# Side-chain swaps in a minibinder against a bacterial protein

The target was a bacterial nucleotidyltransferase substrate binding protein like protein.

Target sequence: MNNPMRWKQRFENFTNAYQKLIMVVEYKNLKSDEIAKMALIQAFEFTFELVWKTLKDYMEEEGFEVNSPKAVLRQAYQANYISNGDVWMEALKKRNNTVHNYDASLMEETVNFIIDDFYPALKEWYLAFSERR

Starting binder sequence: SEDEEEKEKEIEKLIKKLLKALRKKDFDKMEELMEKIMKILGVDPREIQKMIKKFRRERDDADKAIWDFLYFVLPKIEKKRQQ

A model of the two together, with the target as the first chain:
Amino acid sequence: MNNPMRWKQRFENFTNAYQKLIMVVEYKNLKSDEIAKMALIQAFEFTFELVWKTLKDYMEEEGFEVNSPKAVLRQAYQANYISNGDVWMEALKKRNNTVHNYDASLMEETVNFIIDDFYPALKEWYLAFSERR
Amino acid sequence: SEDEEEKEKEIEKLIKKLLKALRKKDFDKMEELMEKIMKILGVDPREIQKMIKKFRRERDDADKAIWDFLYFVLPKIEKKRQQ
């Protein structure tokens, strides 16, 4: 009863956060706005966490045993629940790095990665999993 | 204006401290910083009180609470820039 709905509930939480992330990504002066960049990085960290935990819940319902973000992402790629595994593995690396510092050059690199690579991958994943809901 | 630029730079500094406090799970510091940011933005004191009470109830999901807070403050900062 509760297990089949767990990933759908987490996906709904993701959807709410994702819609807010869209508005930050679409700020016209985002790359020159230090506050918007910090908000985007927080949105990235929160939405990324929700994605891998949603995937974990989904795959556990399918019978897989996946116990770390890296294992979840690898299995999700093998199962075609995400495409372009390199982007998702880079997201994991970026997430781990932002936990440790907000160095100015690392922040710019992370913002560019979010805009150019992560957000397109996130949009693709959202659309795919909306179909499964 | 020059006053609004100084306020924005202070808010930027406070947000950096807020995100550092989030990583340390320093909830009292997070509350203090959220309140300071909202006061600089001119948020109504009753609304500030409501938001702090809400944050206290949601401490178990602090990443979400801080993301929601940043989403709340961004439009207010943008509005002040247009003034």
């Amino acid at each position: 009863m509760n297990n089949p709905m767990r990933w759908k509930q987490r996906f709904e939480n993701f959807t709410n956060a994702y819609q807010k992330l869209i508005m930050v990504v679409e700020y016209k002066n985002l790359k020159s706005d230090e506050i918007a960049k910090m908000a985007l990085i927080q949105a990235f960290e929160f939405t990324f966490e929700l994605v891998w935990k949603t995937l974990k819940d989904y795959m556990e319902e399918e019978g897989f045993e996946v116990n770390s973000p890296k294992a979840v992402l690898r299995q999700a790629y093998q199962a075609n629940y995400i495409s372009n595994g390199d982007v998702w593995m880079e997201a994991l690396k970026k997430r781990n790095n932002t936990v440790h510092n907000y160095d100015a050059s690392l922040m710019e690199e992370t913002v560019n990665f979010i805009i150019d690579d992560f957000y397109p991958a996130l949009k693709e994943w959202y659309l795919a999993f909306s179909e499964r809901r | 204006s020059e006053d609004e630029e100084e306020k924005e730079k202070e808010i930027e500094k406070l947000i950096k401290k807020l995100l550092k406090a989030l990583r340390k799970k320093d909830f009292d510091k997070m509350e203090e910083l959220m309140e300071k940011i909202m006061k600089i933005l001119g948020v109504d004191p009753r609304e500030i009180q409501k938001m702090i009470k809400k944050f206290r109830r949601e401490r178990d999901d602090a990443d979400k609470a801080i993301w929601d807070f940043l989403y709340f403050v961004l439009p207010k900062i943008e509005k002040k820039r247009q003034q």

All structures and effects on binding described here were computed predictions, not laboratory measurements.

1. With the swap Y71H, the binder was predicted to bind more weakly than its parent, the best design so far. Tyr71, in the binder's fourth helix, had rested against the target's Lys20 and Met23, and histidine reached the same pair. The smaller, more polar ring may have covered them less well in this arrangement, although the contacts alone did not explain the loss.

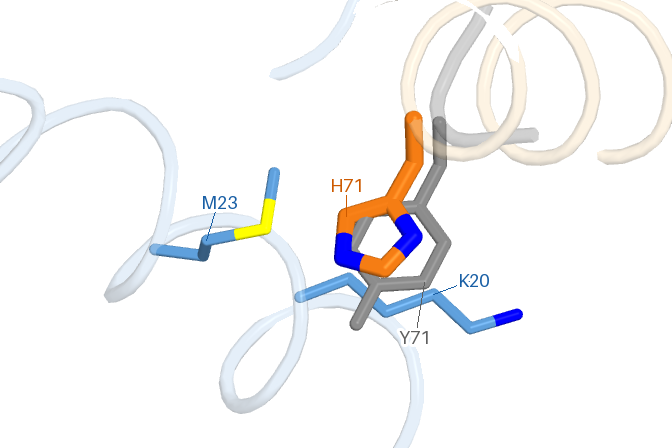
Y71H beside the target's Lys20 and Met23, with the old side chain in gray, the new one in orange and target residues in blue. Only one of the repeated predictions is pictured each time, with dashes for its possible hydrogen bonds; only those that persist from model to model count as bonds in the text.

2. R23E/K64R/D68N was predicted to weaken binding. In the first helix, Glu23 stayed against the target's Val99 but lacked arginine's hydrogen bond to that residue's backbone. In the fourth, Asn68 replaced a salt bridge to the target's Lys20 with a hydrogen bond, while Arg64 kept lysine's contact with the target's Phe46. Either polar change could have contributed.

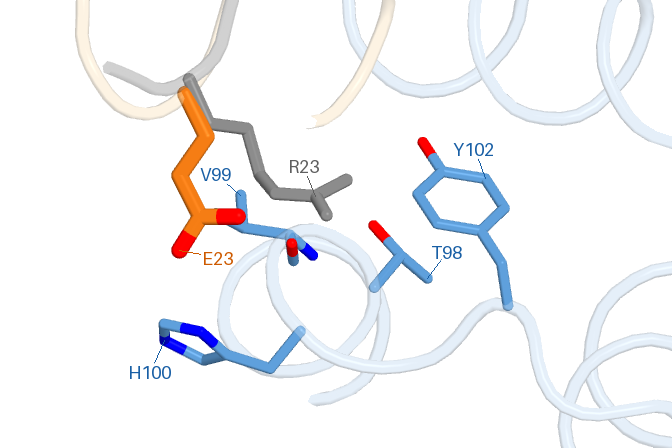
R23E near the target's Thr98, Val99, His100 and Tyr102.

3. Much weaker binding was predicted for E12D/D61E/D63N. In the parent, Glu12 lay against the target's Glu34 and Ile35, the loop residue Asp61 grazed its Phe46, and Asp63 made a backbone hydrogen bond with its Gln42. The variant could not be placed reliably on the target, so the cost of these conservative swaps could not be traced to any one contact.

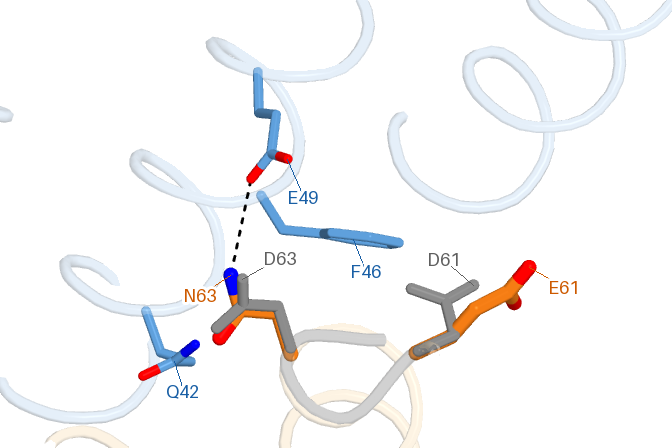
D63N and D61E near the target's Gln42, Phe46 and Glu49.

4. D63Y/L74H/I77M was also predicted to bind far more weakly. The binder's Leu74 had filled a largely nonpolar patch formed by the target's Val24, Tyr27, Ile35, Ala36 and Ala39. Histidine kept only Tyr27 and Ile35, adding a hydrogen bond to the target's Asp33. Tyr63 touched the target's Gln42 without the former hydrogen bond, and Met77 retained the Ile35 contact. Poorer coverage of the patch was a plausible cause, though not an isolated one.

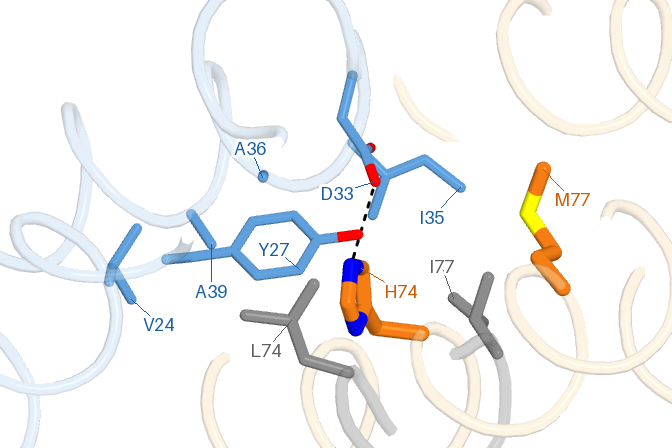
L74H and I77M beside the target's Val24, Tyr27, Asp33, Ile35, Ala36 and Ala39.

5. L74F alone gave a design predicted to bind much more weakly. Phenylalanine met the target's Tyr27, Ile35 and Ala36 but lost Val24 and Ala39, and a new contact between the binder's Glu78 and Tyr27 did not compensate. With this parent's neighboring side chains, the rigid ring apparently fitted the patch less well than branched leucine.

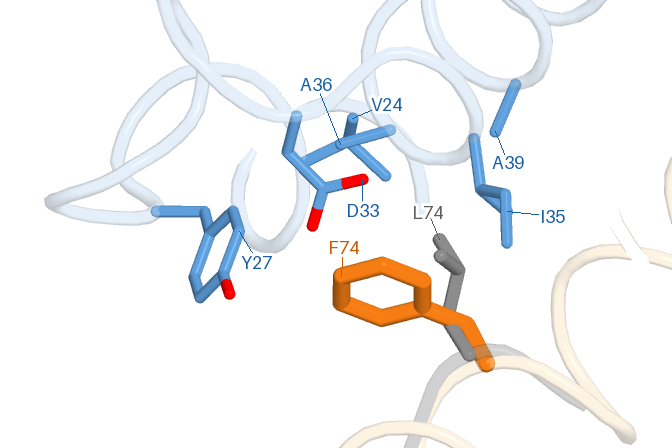
L74F among the target's Val24, Tyr27, Asp33, Ile35, Ala36 and Ala39.

6. For I11E, predicted binding fell sharply. Ile11, in the binder's first helix, had leaned on the target's Ile35, which glutamate scarcely reached, and the binder's Leu74 lost its contact with the target's Ala39. A carboxylate is costly to remove from water and was probably a poor neighbor for this nonpolar surface.

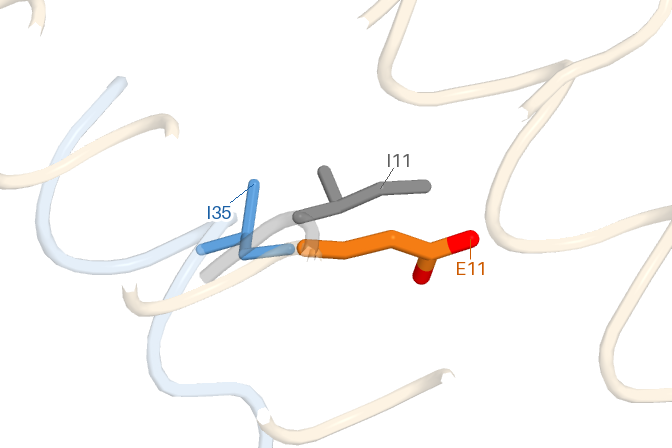
I11E next to the target's Ile35.

7. The L22K variant was predicted to bind more tightly and became the parent. Leu22, in the first helix, had only brushed the target's Gln42. Lysine hydrogen-bonded to it and formed a salt bridge with the target's Glu45, so a long, positive side chain appeared to suit this polar, acidic site. The gain came even though the binder's Asp63 lost its hydrogen bond to Gln42 and Leu74 its contact with the target's Val24.

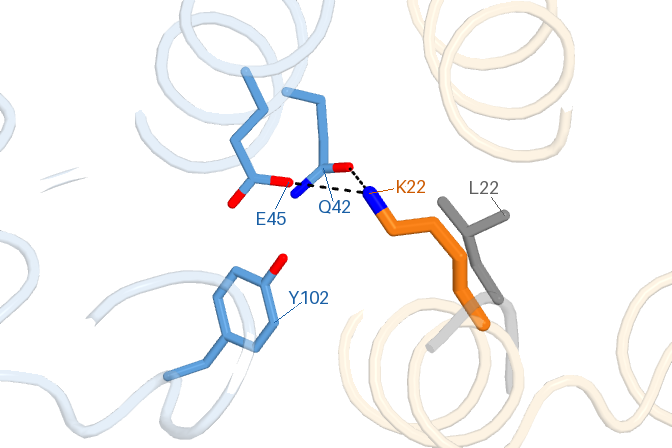
L22K near the target's Gln42, Glu45 and Tyr102.

8. E12D/W67Y/L74V was predicted to bind far more weakly, and no trustworthy arrangement of the complex emerged. The parent's Trp67 had spanned the target's Lys20, Val24, Ala39, Ala43 and Phe46, with Leu74 covering Ile35, Ala36 and Ala39, and Glu12 beside Glu34 and Ile35. Shrinking all three side chains at once may have left too little shape to match.

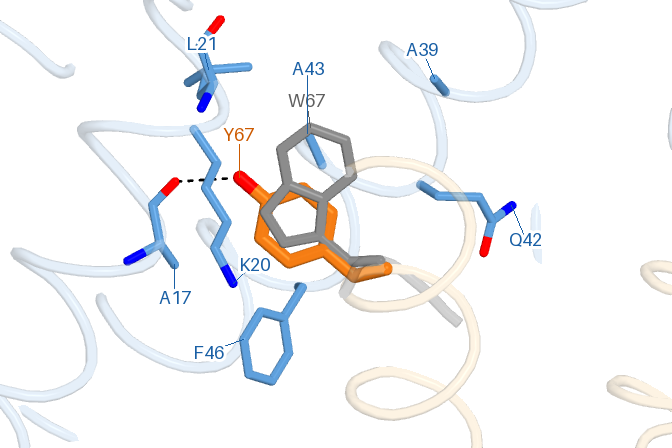
W67Y among the target's Ala17, Lys20, Leu21, Ala39, Gln42, Ala43 and Phe46.

9. I66V/D68N/K80L left predicted binding about the same, and the parent was kept. The shorter Val66 drew back from the target's Gln42, Asn68 again exchanged the salt bridge with the target's Lys20 for a hydrogen bond, and position 80 made no lasting contact with either side chain. The salt bridge thus seemed dispensable here.

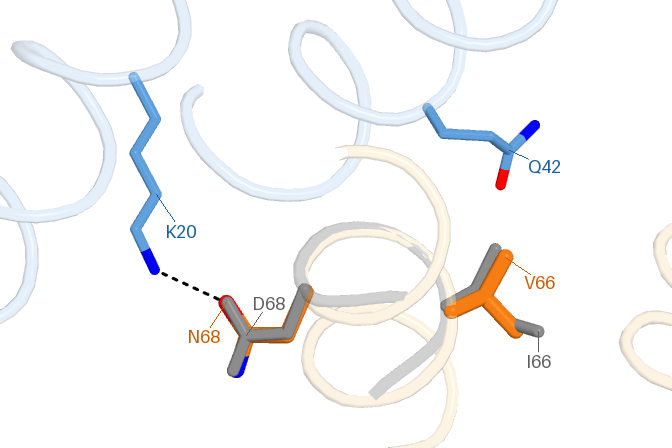
D68N and I66V with the target's Lys20 and Gln42.

10. Weaker binding was predicted for Y71D. Aspartate gained a salt bridge with the target's Lys20 but gave up tyrosine's contact with Met23. The binder's Trp67 also lost the target's Val24, and Arg23 lost Val99 and Tyr102. An added charge pair evidently did not repay the loss of a ring's broad surface.

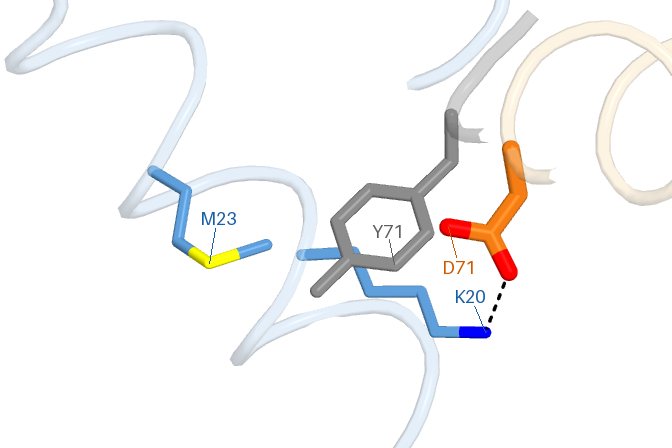
Y71D beside the target's Lys20 and Met23.

11. D63Q/W67F/L74F was predicted to bind more tightly and was carried forward. The binder's Asp63 had sat near the target's Glu45 and Glu49. Neutral glutamine removed that repulsion and hydrogen-bonded to both the backbone and side chain of the target's Gln42. Phe67 kept the target's Lys20, Ala43 and Phe46 and added Ala17, giving up Val24 and Ala39. The binder's Tyr71 took over those two, with a hydrogen bond to the Ala39 backbone. Phe74 met the target's Tyr27, Ile35 and Ala36, just as in trial 5, where it had been costly. Its new neighbors may have accommodated it, or the other swaps may have outweighed it, and no swap could be credited alone.

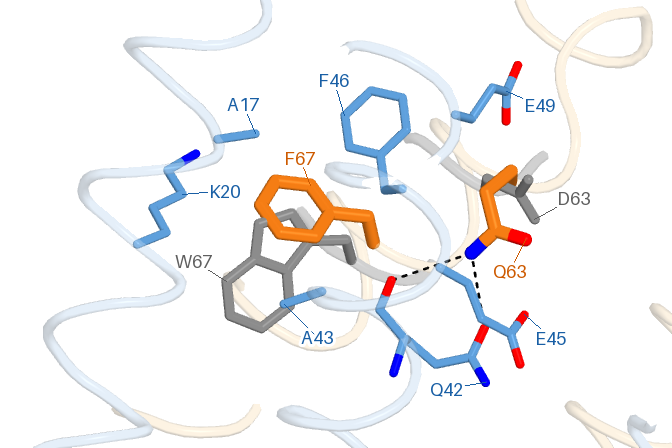
W67F and D63Q near the target's Ala17, Lys20, Gln42, Ala43, Glu45, Phe46 and Glu49.

12. E12A made little difference to predicted binding and was not retained. Alanine kept the contact with the target's Ile35 and removed a negative charge near its Glu34, which now formed a salt bridge with the binder's Lys16. The binder's Phe74 slipped off Ile35. Position 12 apparently did not need a long or acidic side chain.

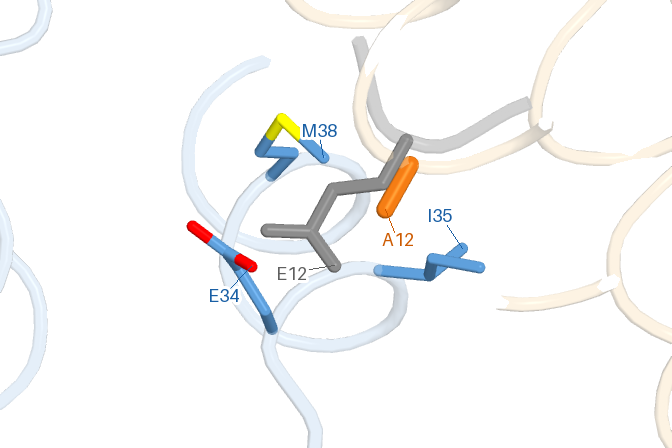
E12A near the target's Glu34, Ile35 and Met38.

13. L19Y/Q63R/I66N was predicted to bind much more weakly, despite new polar contacts. Tyr19 added a hydrogen bond to the backbone of the target's Met38, and Asn66 replaced a nonpolar contact with its Gln42 by a hydrogen bond. Arg63 paired with the target's Glu49 but approached its positive Arg95 and abandoned glutamine's contacts with Gln42, Glu45 and Phe46. Those losses, or the cost of burying more polar groups, may have dominated.

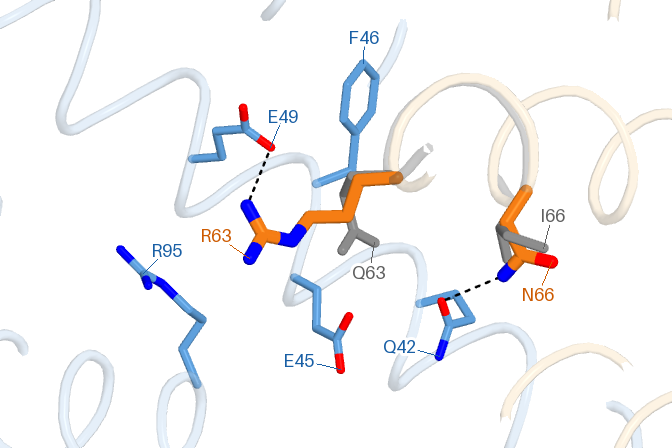
Q63R and I66N near the target's Gln42, Glu45, Phe46, Glu49 and Arg95.

14. Y71H, made in the current parent, was predicted to bind about equally well and was not kept. Histidine held on to the target's Lys20, Ala39 and Ala43 but lost Val24 and the hydrogen bond to the Ala39 backbone. The contrast with trial 1 suggested that a smaller ring could suffice once the surrounding side chains had changed.

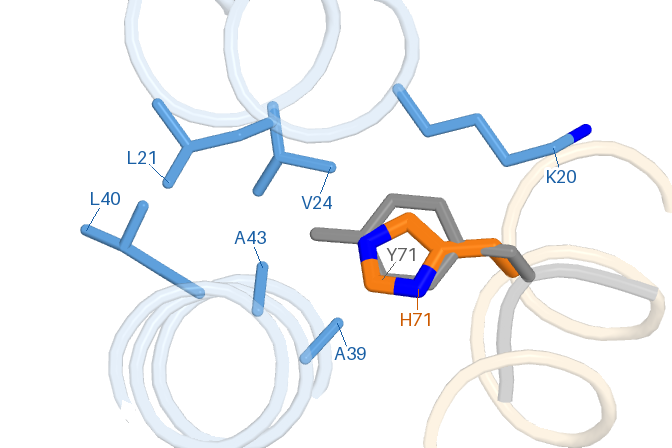
Y71H among the target's Lys20, Leu21, Val24, Ala39, Leu40 and Ala43.

15. The prediction for E8D/K22L/D61N was weaker binding. Restoring leucine at position 22 removed the bonds to the target's Gln42 and Glu45, and the binder's Gln63 and Ile66 also lost their hold on Gln42. Asp8, like the glutamate before it, only skimmed the target's Ile35, while Asn61 removed a negative charge near its Glu49. Given trial 7, losing Lys22 was the likeliest cause.

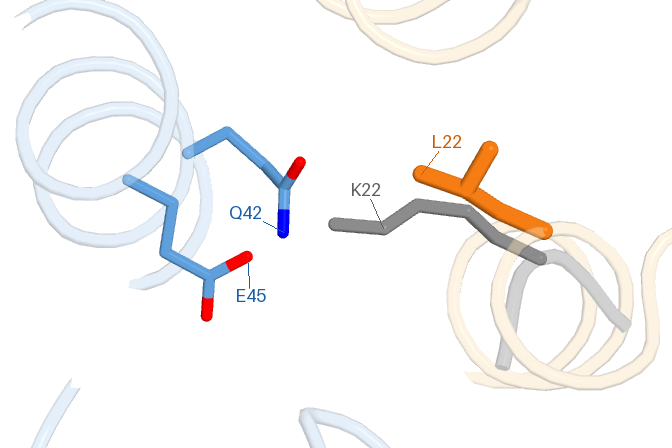
K22L beside the target's Gln42 and Glu45.

16. With P75L, the design was predicted to bind more tightly and replaced the parent. Neither side chain made lasting contact with the target. Proline lacks the amide hydrogen needed for helical hydrogen bonding, so leucine may have steadied the fourth helix next to Phe74. Contacts shifted elsewhere: the binder's Ile11 gained the target's Ile35, Leu19 traded Met38 for Tyr102, and Asp68 recovered its salt bridge with the target's Lys20, while Gln63 lost its bond to the Gln42 backbone.

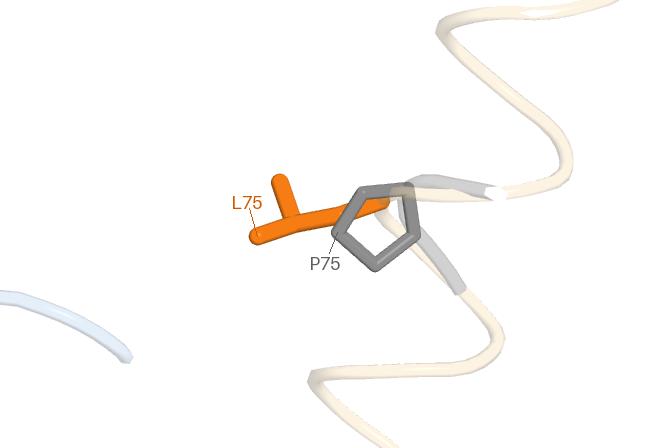
P75L, with no target residue close enough to be drawn.

17. Predicted binding was essentially unchanged by I11L, and the parent stood. Leucine touched the target's Ile35 only lightly, while the binder's Glu12 gained contact with it and Leu19 with the target's Met38. Set beside trial 6, this suggested that nonpolar character at position 11 mattered more than exact shape.

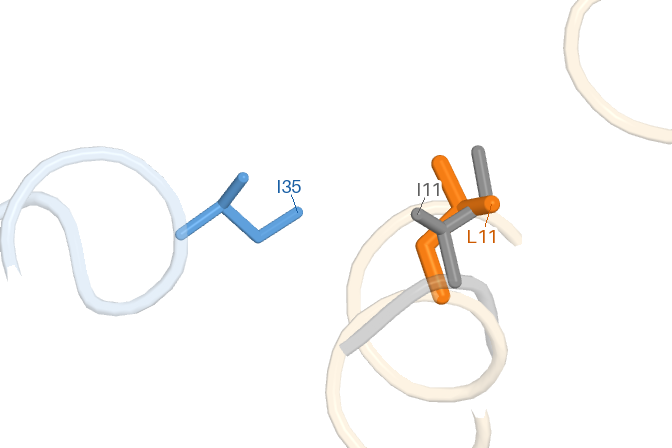
I11L next to the target's Ile35.

18. K64I/F74W/E78Y was predicted to bind more weakly. Ile64 retained contact with the target's Phe46, and Tyr78 with its Tyr27. Trp74 kept phenylalanine's partners and added the target's Met23, but the binder's Ile77 came away from the target's Ile35. The larger rings may have crowded this end of the helix, though the contacts gave no clear explanation.

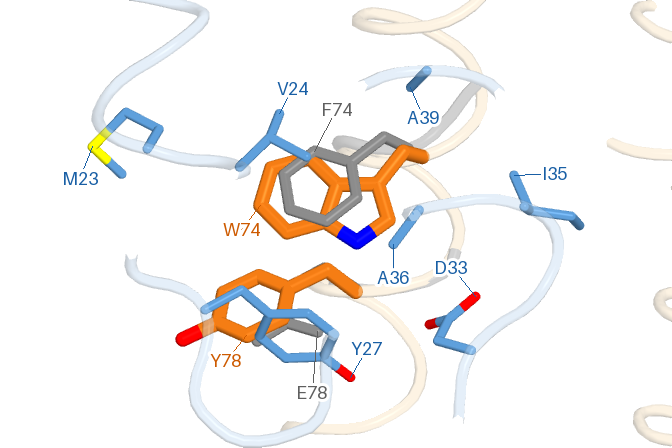
F74W and E78Y near the target's Met23, Val24, Tyr27, Asp33, Ile35, Ala36 and Ala39.

19. E78D was predicted to bind about as tightly as the parent, which was kept. The shorter aspartate nearly lost touch with the target's Tyr27, while the binder's Glu12 and Leu19 gained contacts with the target's Ile35 and Met38, respectively. The Tyr27 contact from position 78 seemed to contribute little.

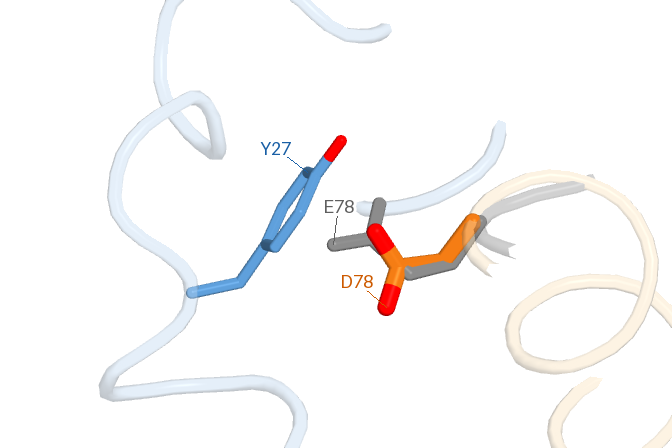
E78D beside the target's Tyr27.

The best design overall came from trial 16 and carried L22K/D63Q/W67F/L74F/P75L. It was predicted to bind much more tightly than the starting design, with a confidently modelled interface.

Final binder sequence: SEDEEEKEKEIEKLIKKLLKAKRKKDFDKMEELMEKIMKILGVDPREIQKMIKKFRRERDDAQKAIFDFLYFVFLKIEKKRQQ

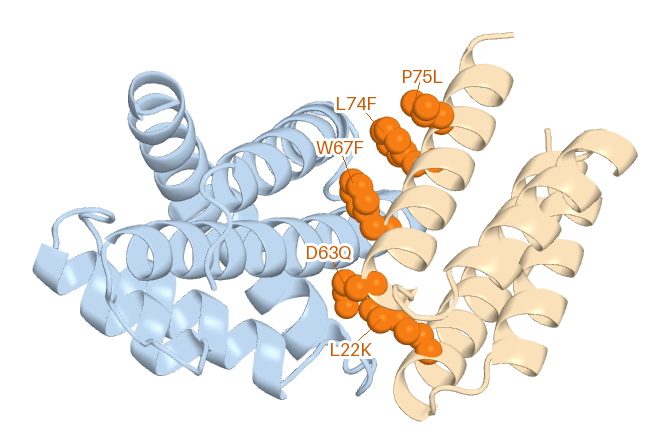
The final complex, with the target in pale blue, the binder in pale orange and the side chains that differ from the start as orange spheres.

The predictions favored a nonpolar face on the binder's fourth helix. Phe67, Leu70, Tyr71 and Phe74 covered the target surface running from Phe46 and Ala43 past Ala39 and Val24 to Tyr27. Position 71 did best with a ring, and phenylalanine at 74 appeared in an improved design only alongside Gln63 and Phe67. The binder's Ile11, Ile15 and Ile77 gathered around the target's Ile35, with either isoleucine or leucine serving at 11. Leucine was preferred to proline at 75, probably for the sake of the helix.

Around the target's Gln42 and Glu45, the predictions favored lysine at binder position 22, and the best design paired it with neutral glutamine at 63. Arg23 held the target's His100 and Tyr102, and Arg81 its Tyr27 and Asp33, though neither was tested alone. Positions 12 and 78 tolerated shorter side chains in single swaps. The predictions argued against acidic residues at 11 and 71 and, less certainly because other swaps came with them, against histidine, valine or tryptophan at 74. New hydrogen bonds or salt bridges did not rescue designs that gave up nonpolar coverage.